Antibody replacements against a Caldilineae cupin domain

The site on this cupin domain-containing protein from Caldilineae poses a problem of mixed chemistry: acidic and basic side chains lie among hydrophobic ones, across strands, helices and loops. A binder must cover nonpolar surface while accommodating charges of both signs. All structures and binding outcomes here come from computer models, not measurements.

Target: MKVFPLSERVDRTGEVALGPDESGTLTTYLIYGKLAPGETGRRLRPGEGREEILFVIEGTVRLEGAGRSDITCHSGWAVALPEGSDLWLSNLTSRPAQYVIAGGFTEPARFLQELQREARREQLQRES

Starting antibody Fv: VH: EVQLVESGGGLVQPGRSLRLSCAASGFFVFSSDMHWVRQAPGKGLEWVSGIDWVRDSKGYADSVKGRFTISRDNAKNSLYLQMNSLRAEDTALYYCAKLINSVEPGSNRLDVWGQGTMVTVSS VL: DIQMTQSPSSVSASVGDRVTITCRATQGIEEDLAWYQQKPGKAPKLLIYAASSLESGVPSRFSGSGSGTDFTLTISSLQPEDFATYYCQQNYSEPWTFGGGTKVEIK

The predicted pose of the binder on its target:
């Protein structure tokens, strides 16, 4: 079991992602993020075949866009970002904000089929 | 058995367009950062473009910015490079490459490369 | 943009020799540097990442060192299969950039 110190890695870029390449998980990923005081315009879009939940660890963030009123999300609160969500995240306060995003891939049948193809290819190679 | 296979290269006249394709197998493009790197005949390596899986953030070398567009099709497990307004200096072997993302500093690296597809821009 | 200067541009050496290749960045890149080997007619192969970490399956005669602006790839005992061109590459900031390459020729 490997431990990933995401909080120690986020400072250079403001966001760090733990994905399948490194985690060894198949269908889930995690994003850790920080927003500096006054920072605006960080795009939250899960992308095709993905859905996410944002959870605010500390501070307060504002979510904008998606054809609706802006939302304020406080520490300990969460926002669901289903596939097709396209929002912007801002920290309009004088203090840093921190969040995690729990994410998943919405097309598990295609993902599972690729894993089965890989396992069969490896078996056929061993048998030859 | 992770594999990348490029296609779509060829001989074209300056000012024309080409679209390169890169088919991936043994891993999923939808959870991978993907890059294009080129090498002019007898010359060194040049990073051309990259796309991350997390935010679809796209990067380009200054020499191609505004002319080339990177994209991917997750359903086809493929990466593309649309090359417009081609110039003689774009003549190169174009490699597709997969990045290993890591949370450790400096640990990002291009670990899987295709064999390349040749683009020749000549009158 | 961060430029990478690699030296020497070529070296001729005998099997068993120690070969040292250097790479310098125009600004600090911490340890965000990789080394690649490319044999004629083949795609590049990753050797070293994070300046000094050896990629799985790469022989232990390859080693990397350095941080900040100055980096070194060392082949402790050159083998016939090490005839190749070697490239450093920074991954500190986009655009990513490669060194100009060092061609290692076996006498």
């Amino acid at each position: 079991m490997k431990v990933f110190p995401l909080s120690e890695r986020v400072d250079r870029t403001g966001e760090v992602a733990l994905g399948p390449d490194e985690s060894g998980t198949l269908t889930t990923y995690l994003i850790y993020g920080k927003l500096a005081p006054g920072e605006t315009g960080r795009r939250l879009r899960p992308g095709e075949g993905r859905e996410e939940i944002l959870f605010v660890i500390e501070g307060t963030v504002r979510l904008e866009g998606a054809g609706r009123s802006d939302i304020t999300c406080h520490s300990g609160w969460a926002v669901a970002l289903p596939e097709g969500s396209d929002l912007w995240l801002s920290n309009l306060t004088s203090r840093p904000a921190q969040y995690v995003i729990a994410g998943g891939f919405t097309e598990p049948a295609r993902f599972l089929q690729e894993l089965q193809r890989e396992a069969r290819r490896e078996q056929l190679q061993r048998e030859s | 058995e992770v594999q990348l296979v490029e296609s779509g290269g060829g001989l074209v006249q300056p000012g024309r367009s080409l679209r390169l394709s890169c088919a991936a197998s043994g891993f999923f493009v939808f959870s991978s950062d993907m890059h294009w790197v080129r090498q002019a005949p007898g010359k060194g390596l040049e990073w051309v473009s990259g796309i991350d899986w997390v935010r679809d953030s796209k990067g380009y070398a200054d020499s191609v910015k505004g002319r080339f567009t990177i994209s991917r099709d997750n359903a086809k497990n493929s990466l593309y490079l649309q090359m417009n307004s081609l110039r003689a200096e774009d003549t190169a072997l174009y490699y597709c490459a997969k990045l290993i993302n890591s949370v450790e500093p400096g640990s990002n690296r291009l670990d899987v490369w295709g064999q390349g597809t040749m683009v020749t821009v000549s009158s | 943009d961060i430029q990478m200067t690699q030296s020497p541009s070529s070296v001729s050496a005998s099997v068993g020799d120690r070969v040292t290749i250097t790479c310098r960045a125009t600004q600090g890149i911490e340890e965000d540097l990789a080394w690649y080997q490319q044999k004629p007619g083949k795609a590049p192969k990753l050797l070293i990442y994070a300046a000094s970490s050896l990629e799985s399956g790469v022989p232990s005669r390859f080693s990397g060192s350095g941080s900040g602006t100055d980096f070194t790839l060392t082949i402790s005992s050159l083998q016939p299969e090490d005839f190749a061109t070697y490239y450093c590459q920074q991954n500190y900031s986009e655009p990513w950039t490669f060194g100009g390459g060092t061609k290692v020729e076996i006498k």

Binder residues are marked HC (heavy chain) or LC (light chain), and unmarked residues belong to the target. Numbering is sequential along each chain. The starting design is the first lead.

1. HC glycine 26, free of steady contacts in CDR-H1, goes to asparagine, and HC glutamate 104, salt-bridged to Arg9 from CDR-H3, to glutamine. How does this compare with the current lead? It probably binds about as well, so the lead stays. HC Asn26 grazes Glu122, and HC Gln104 hydrogen-bonds to Arg9 through its backbone, suggesting that the salt bridge is dispensable.

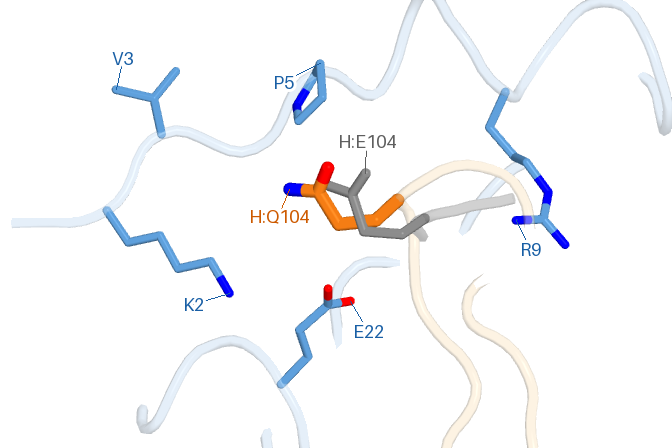
HC glutamate 104 to glutamine, with the old side chain gray, the new one orange, and target residues including Arg9 and Glu22 blue. These views use one predicted model apiece and draw its polar contacts as dashes; only those that persist from model to model count as bonds in the text.

2. What is expected of HC serine 31 to valine with LC aspartate 32 to tyrosine, where the serine rests against Pro20 and Phe105 and the aspartate pairs with Arg12? Probably unchanged binding. HC Val31 keeps the serine's neighbors, while LC Tyr32 finds no steady partner. This salt bridge may matter little, unless the valine offsets its loss.

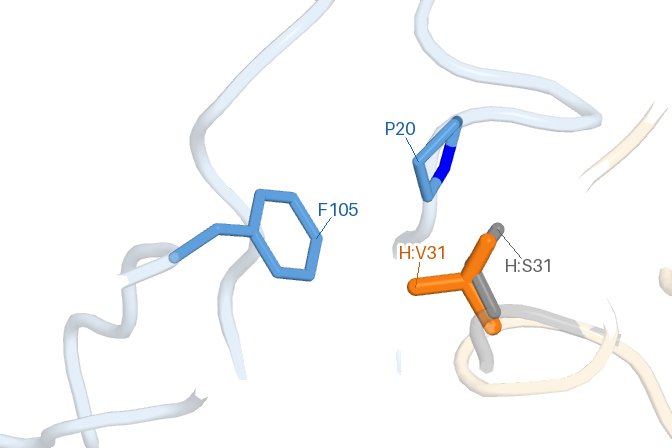
HC serine 31 to valine, beside Pro20 and Phe105.

3. HC arginine 55 in CDR-H2 bridges to Glu15 and Glu52, close to Arg50, and LC tyrosine 92 in CDR-L3 lies against Arg12. Does changing them to aspartate and phenylalanine, respectively, give a stronger binder? No, it is predicted to be far weaker. No reliable bound arrangement emerges. Repulsion between aspartate and the glutamates is a plausible cause, though this variant cannot separate the replacements.

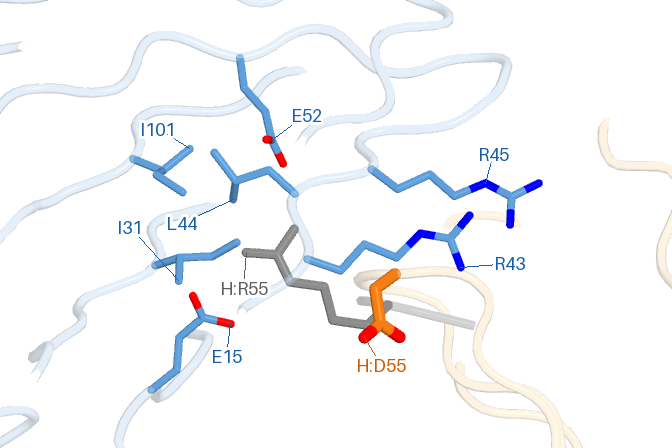
HC arginine 55 to aspartate, with Glu15, Arg45 and Glu52.

4. HC asparagine 101, skimming Asp21 and Glu22, becomes glutamate, and LC glutamate 30, paired with Arg12, becomes tryptophan. Is affinity enhanced? No, predicted affinity is diminished. HC Glu101 bridges to Arg9, and LC Trp30 lies against Arg12. However, HC Glu104 loses its Arg9 bridge and HC Val103 its packing with Val16 and Glu22, so the new pairing may unsettle CDR-H3.

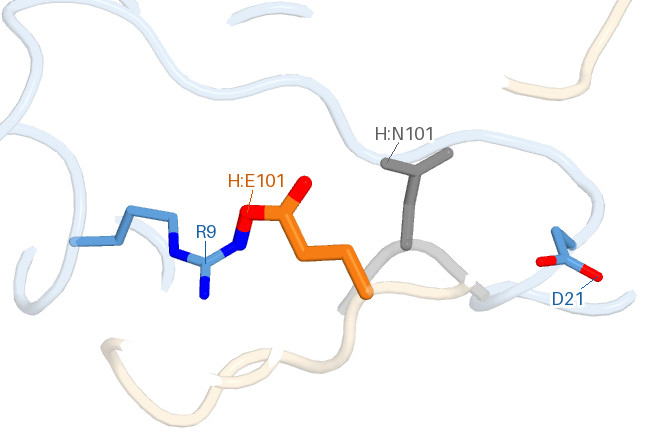
HC asparagine 101 to glutamate, near Arg9 and Asp21.

5. HC phenylalanine 27, which has no steady partner, goes to tyrosine, and HC arginine 55, the partner of Glu15 and Glu52, to histidine. Is binding tighter or looser? Neither; it is modeled as about the same. HC Tyr27 stays unengaged, while HC His55 hydrogen-bonds to Glu15. A polar side chain that reaches this acidic patch can apparently stand in for arginine.

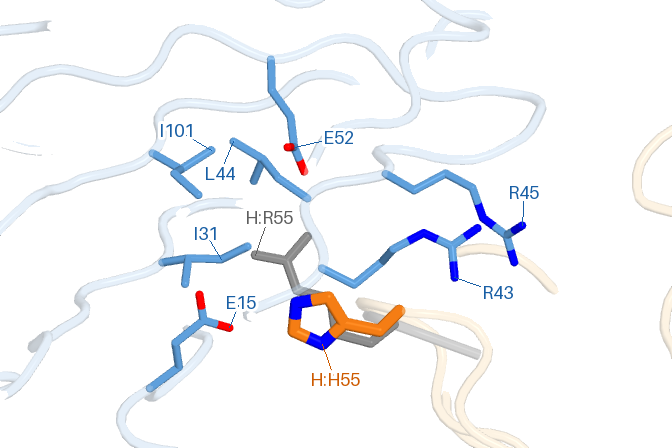
HC arginine 55 to histidine, with Glu15 and Glu52.

6. Suppose a binder must at least equal the current lead. Does HC phenylalanine 30 to tyrosine, at the Phe105 contact, with HC arginine 55 to glycine, at the glutamate pair, clear that bar? No, it is predicted to fall short. HC Tyr30 reaches Phe111 as well as Phe105, but HC Gly55 offers only a backbone hydrogen bond to Arg45. Leaving the glutamates unpartnered is the likelier cost.

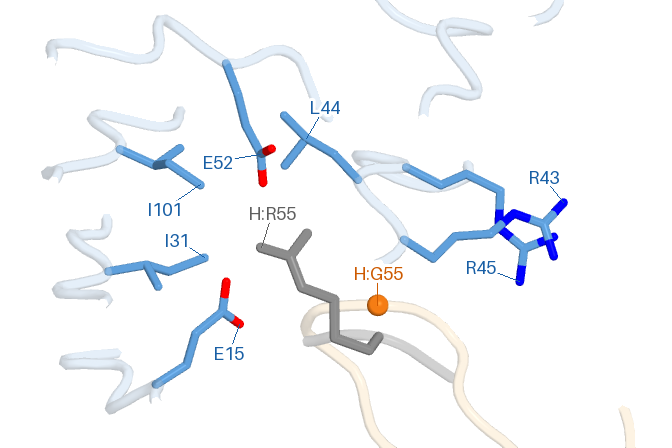
HC arginine 55 to glycine, with Glu15, Arg45 and Glu52.

7. How does the binder fare with both HC phenylalanine 27, which lacks steady contacts, and HC glutamate 104, which pairs with Arg9, changed to proline? It probably underperforms the current lead. The prolines only brush Glu118 and Arg9, respectively, and HC Val103 leaves Val16. Since variant 1 tolerates losing the salt bridge, proline's backbone constraint in either loop is a better suspect.

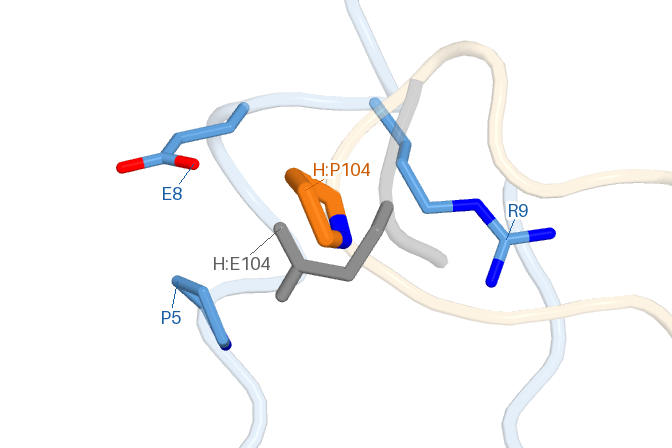
HC glutamate 104 to proline, near Pro5, Glu8 and Arg9.

8. What is expected when HC arginine 55, which bridges the glutamates, goes to leucine and LC tyrosine 92, which touches Arg12, to threonine? Probably diminished binding. HC Leu55 meets Arg43 and Arg45 instead, HC Val54 loses Ala17 and Ile31, and LC Thr92 has no steady contact. Leucine cannot satisfy a carboxylate, though either replacement could contribute.

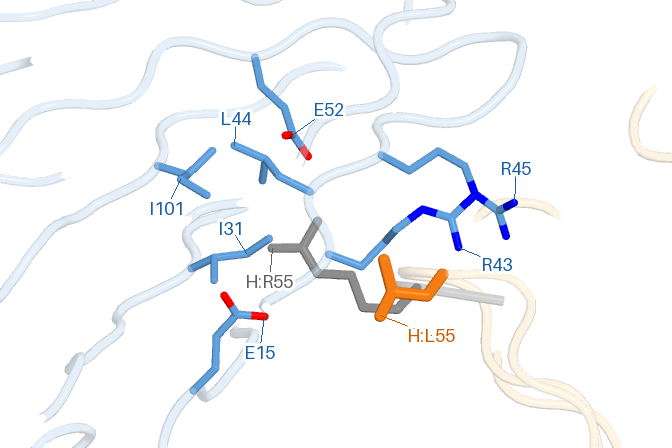
HC arginine 55 to leucine, with Glu15, Arg43, Arg45 and Glu52.

9. Does HC arginine 55 to serine, alone at the Glu15 and Glu52 contact, make a stronger binder? No, it is predicted to be weaker. HC Ser55 only grazes Arg45, and HC Glu104 trades its Arg9 bridge for a backbone hydrogen bond. Serine is polar but presumably too short to reach the glutamates.

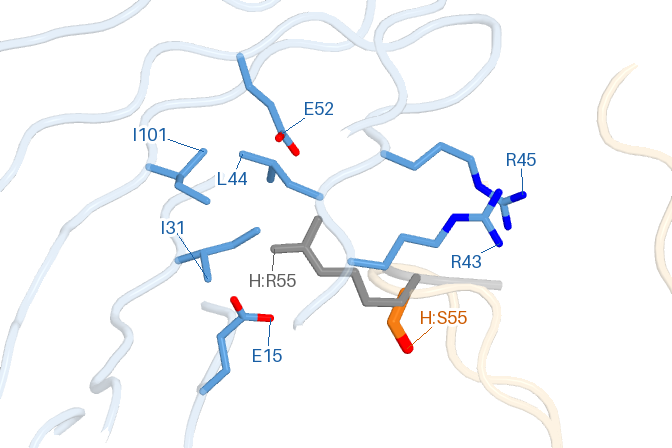
HC arginine 55 to serine, with Glu15, Arg45 and Glu52.

10. Does HC arginine 55 to methionine, another single replacement facing those glutamates, enhance affinity? No, computed affinity drops. Like leucine, HC Met55 lies against Arg43 and hydrogen-bonds to Arg45 through its backbone, while HC Val54 loses Ala17 and Ile31. Length without a hydrogen-bond donor seems insufficient.

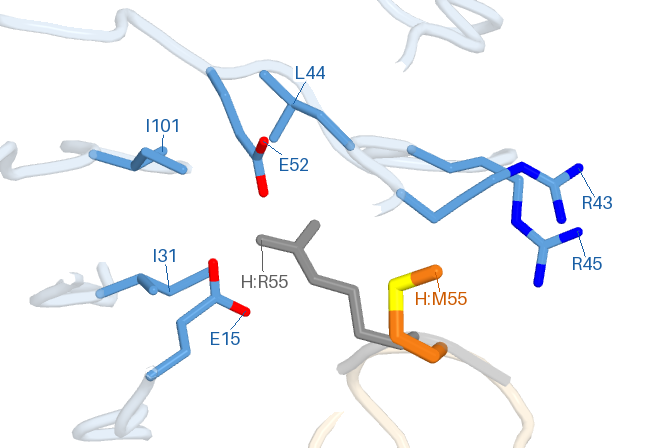
HC arginine 55 to methionine, with Glu15, Arg43, Arg45 and Glu52.

11. HC serine 31, against Pro20 and Phe105, becomes tyrosine. HC valine 103, nestled among Leu6, Arg9, Val16 and Glu22, becomes glutamine. Is binding tighter or looser? Looser, by prediction. HC Tyr31 keeps the serine's neighbors, but HC Trp53 loses Phe105. HC Gln103 gives up Leu6 and Val16 and touches Phe4. Crowding by the ring or a polar group on a hydrophobic patch could be responsible.

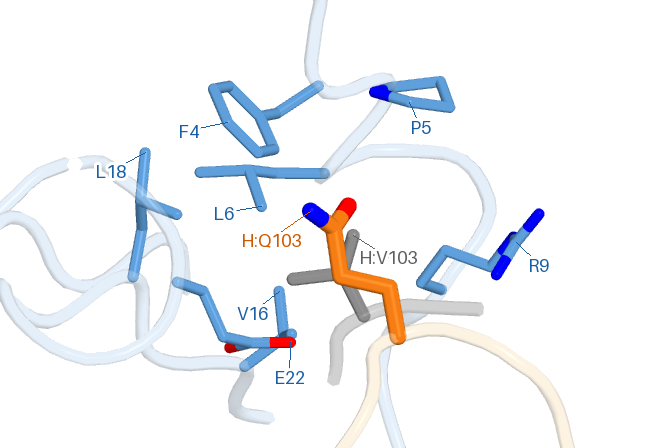
HC valine 103 to glutamine, among Phe4, Leu6, Arg9, Val16 and Glu22.

12. In CDR-H1, HC phenylalanine 30, resting on Phe105, goes to tyrosine, and HC aspartate 33, without a steady partner, to serine. Does this at least equal the current lead? Yes, it is predicted to surpass it, and both replacements carry forward. HC Tyr30 keeps Phe105 and adds a backbone hydrogen bond to Arg50. HC Ser33 remains unengaged, while HC Trp53 gains Ala17 and Leu18. The loops may seat better, but neither replacement can claim sole credit.

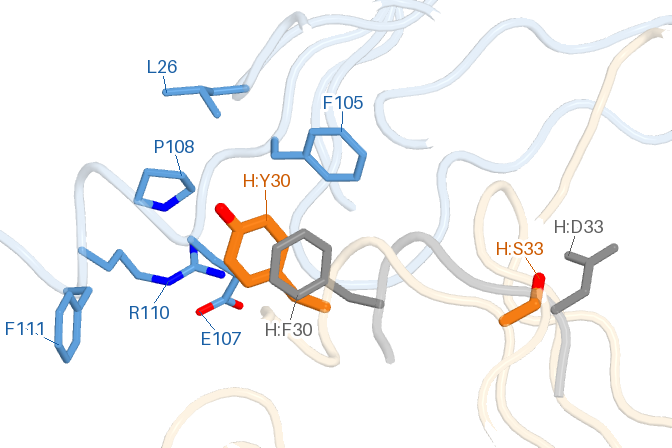
HC phenylalanine 30 to tyrosine and HC aspartate 33 to serine, with Phe105, Glu107 and Phe111.

13. HC aspartate 56 in CDR-H2 now hydrogen-bonds to the backbone of Glu48, close to that residue's negative charge. How does changing it to threonine affect binding? The variant probably outperforms the current lead and replaces it. HC Thr56 keeps the hydrogen bond and settles against Gly47, Glu48 and Arg50. The hydroxyl likely does the same job without the repulsion.

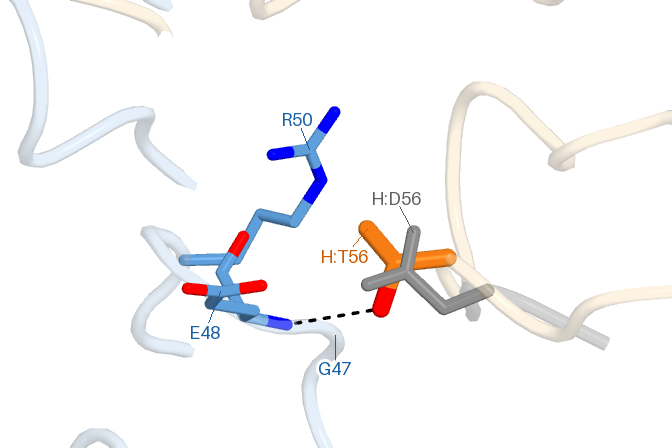
HC aspartate 56 to threonine, beside Gly47, Glu48 and Arg50.

14. What is expected of HC serine 31 to phenylalanine, at the Phe105 contact, with LC tyrosine 92 to isoleucine, where there is now both packing and a backbone hydrogen bond to Arg12? Probably greatly diminished binding. HC Phe31 meets Pro20 and Phe111 instead, and LC Ile92 keeps the packing but loses the bond. CDR-H2 sheds contacts with Tyr29, Arg45 and Gly47, perhaps displaced by the added bulk, though the blame may be shared.

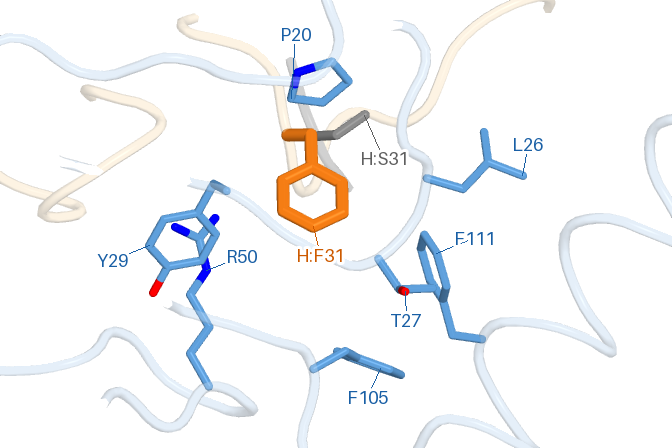
HC serine 31 to phenylalanine, with Pro20, Phe105 and Phe111.

15. HC serine 31, touching Phe105, goes to glutamate, and HC leucine 99, skimming Asp21, to methionine. Is this a stronger binder? No, it is modeled as weaker. HC Glu31 gains Pro20 and a salt bridge to Arg110, and HC Met99 still skims Asp21. CDR-H2 again loses contacts with Tyr29 and Arg45, which may outweigh the new bridge.

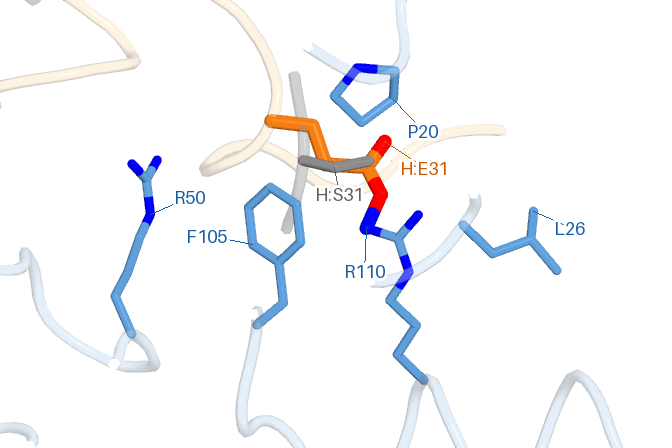
HC serine 31 to glutamate, with Pro20, Phe105 and Arg110.

16. Does LC tyrosine 92 to phenylalanine, alone at the Arg12 contact, enhance affinity? No, predicted affinity is comparable, and tyrosine stays. LC Phe92 preserves both the packing and the backbone hydrogen bond, so the hydroxyl appears unnecessary. This points to HC Asp55 as the problem in variant 3, although that variant has an earlier background.

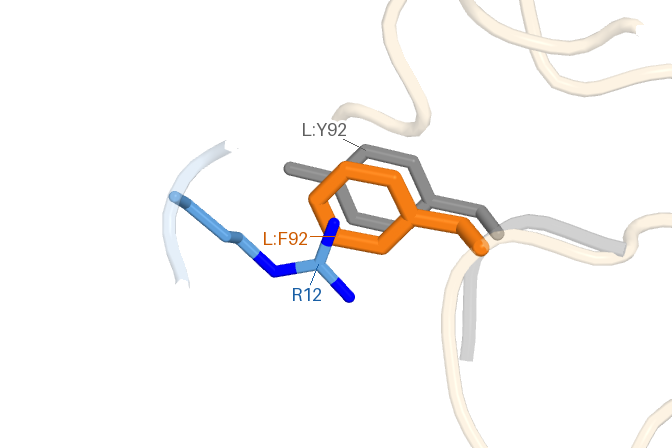
LC tyrosine 92 to phenylalanine, beside Arg12.

17. HC valine 54, which lies on Tyr29 and Ile31 with a backbone hydrogen bond to Arg50, becomes leucine. HC serine 57, without steady contacts, becomes aspartate. Is binding tighter or looser? Tighter, by prediction, and both replacements are kept. HC Leu54 retains the valine's contacts, and HC Asp57 bridges to Arg45. HC Arg55 engages Arg45 more closely, releasing Glu15 but keeping Glu52. Fuller packing, the new charge pair or both may explain the gain.

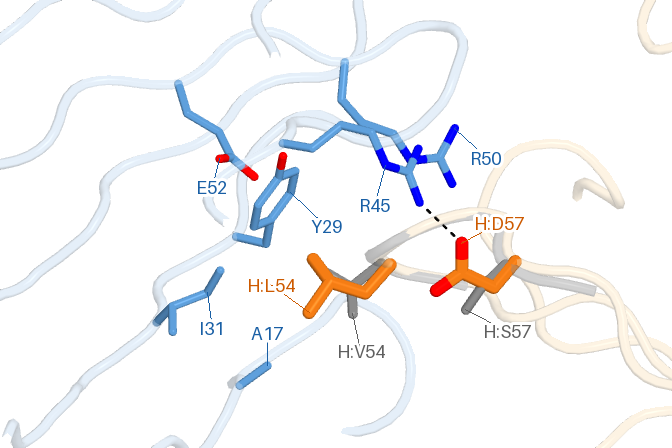
HC valine 54 to leucine and HC serine 57 to aspartate, with Tyr29, Ile31, Arg45 and Arg50.

The best design is variant 17, carrying HC Tyr30, HC Ser33, HC Leu54, HC Thr56 and HC Asp57. Its interface is modeled with confidence, and it is predicted to bind far better than the start.

Final design: VH: EVQLVESGGGLVQPGRSLRLSCAASGFFVYSSSMHWVRQAPGKGLEWVSGIDWLRTDKGYADSVKGRFTISRDNAKNSLYLQMNSLRAEDTALYYCAKLINSVEPGSNRLDVWGQGTMVTVSS VL: DIQMTQSPSSVSASVGDRVTITCRATQGIEEDLAWYQQKPGKAPKLLIYAASSLESGVPSRFSGSGSGTDFTLTISSLQPEDFATYYCQQNYSEPWTFGGGTKVEIK

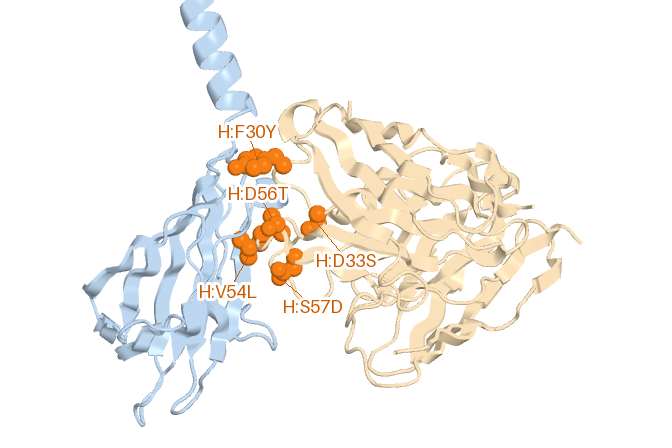
The final complex, with the target pale blue, the binder pale orange, and side chains that differ from the start as orange spheres.

The predictions favor an interface centered on CDR-H2. HC Trp53 and a hydrophobic residue at HC 54 cover the surface around Tyr29, Ile31 and Phe105. HC 55 needs a polar side chain that reaches Glu15 or Glu52, as arginine and histidine do. Neutral threonine suits HC 56 beside Glu48, and aspartate at HC 57 complements Arg45.

Around this center, they favor an aromatic residue at HC 30, a small one at HC 31, valine at HC 103 against Leu6 and Val16, and an aromatic ring at LC 92 against Arg12, though these preferences rest largely on paired replacements. They disfavor acidic, very short or nonpolar side chains at HC 55, and probably bulk at HC 31 and proline at HC 27 or HC 104. A new salt bridge is best avoided when it comes at the expense of established packing.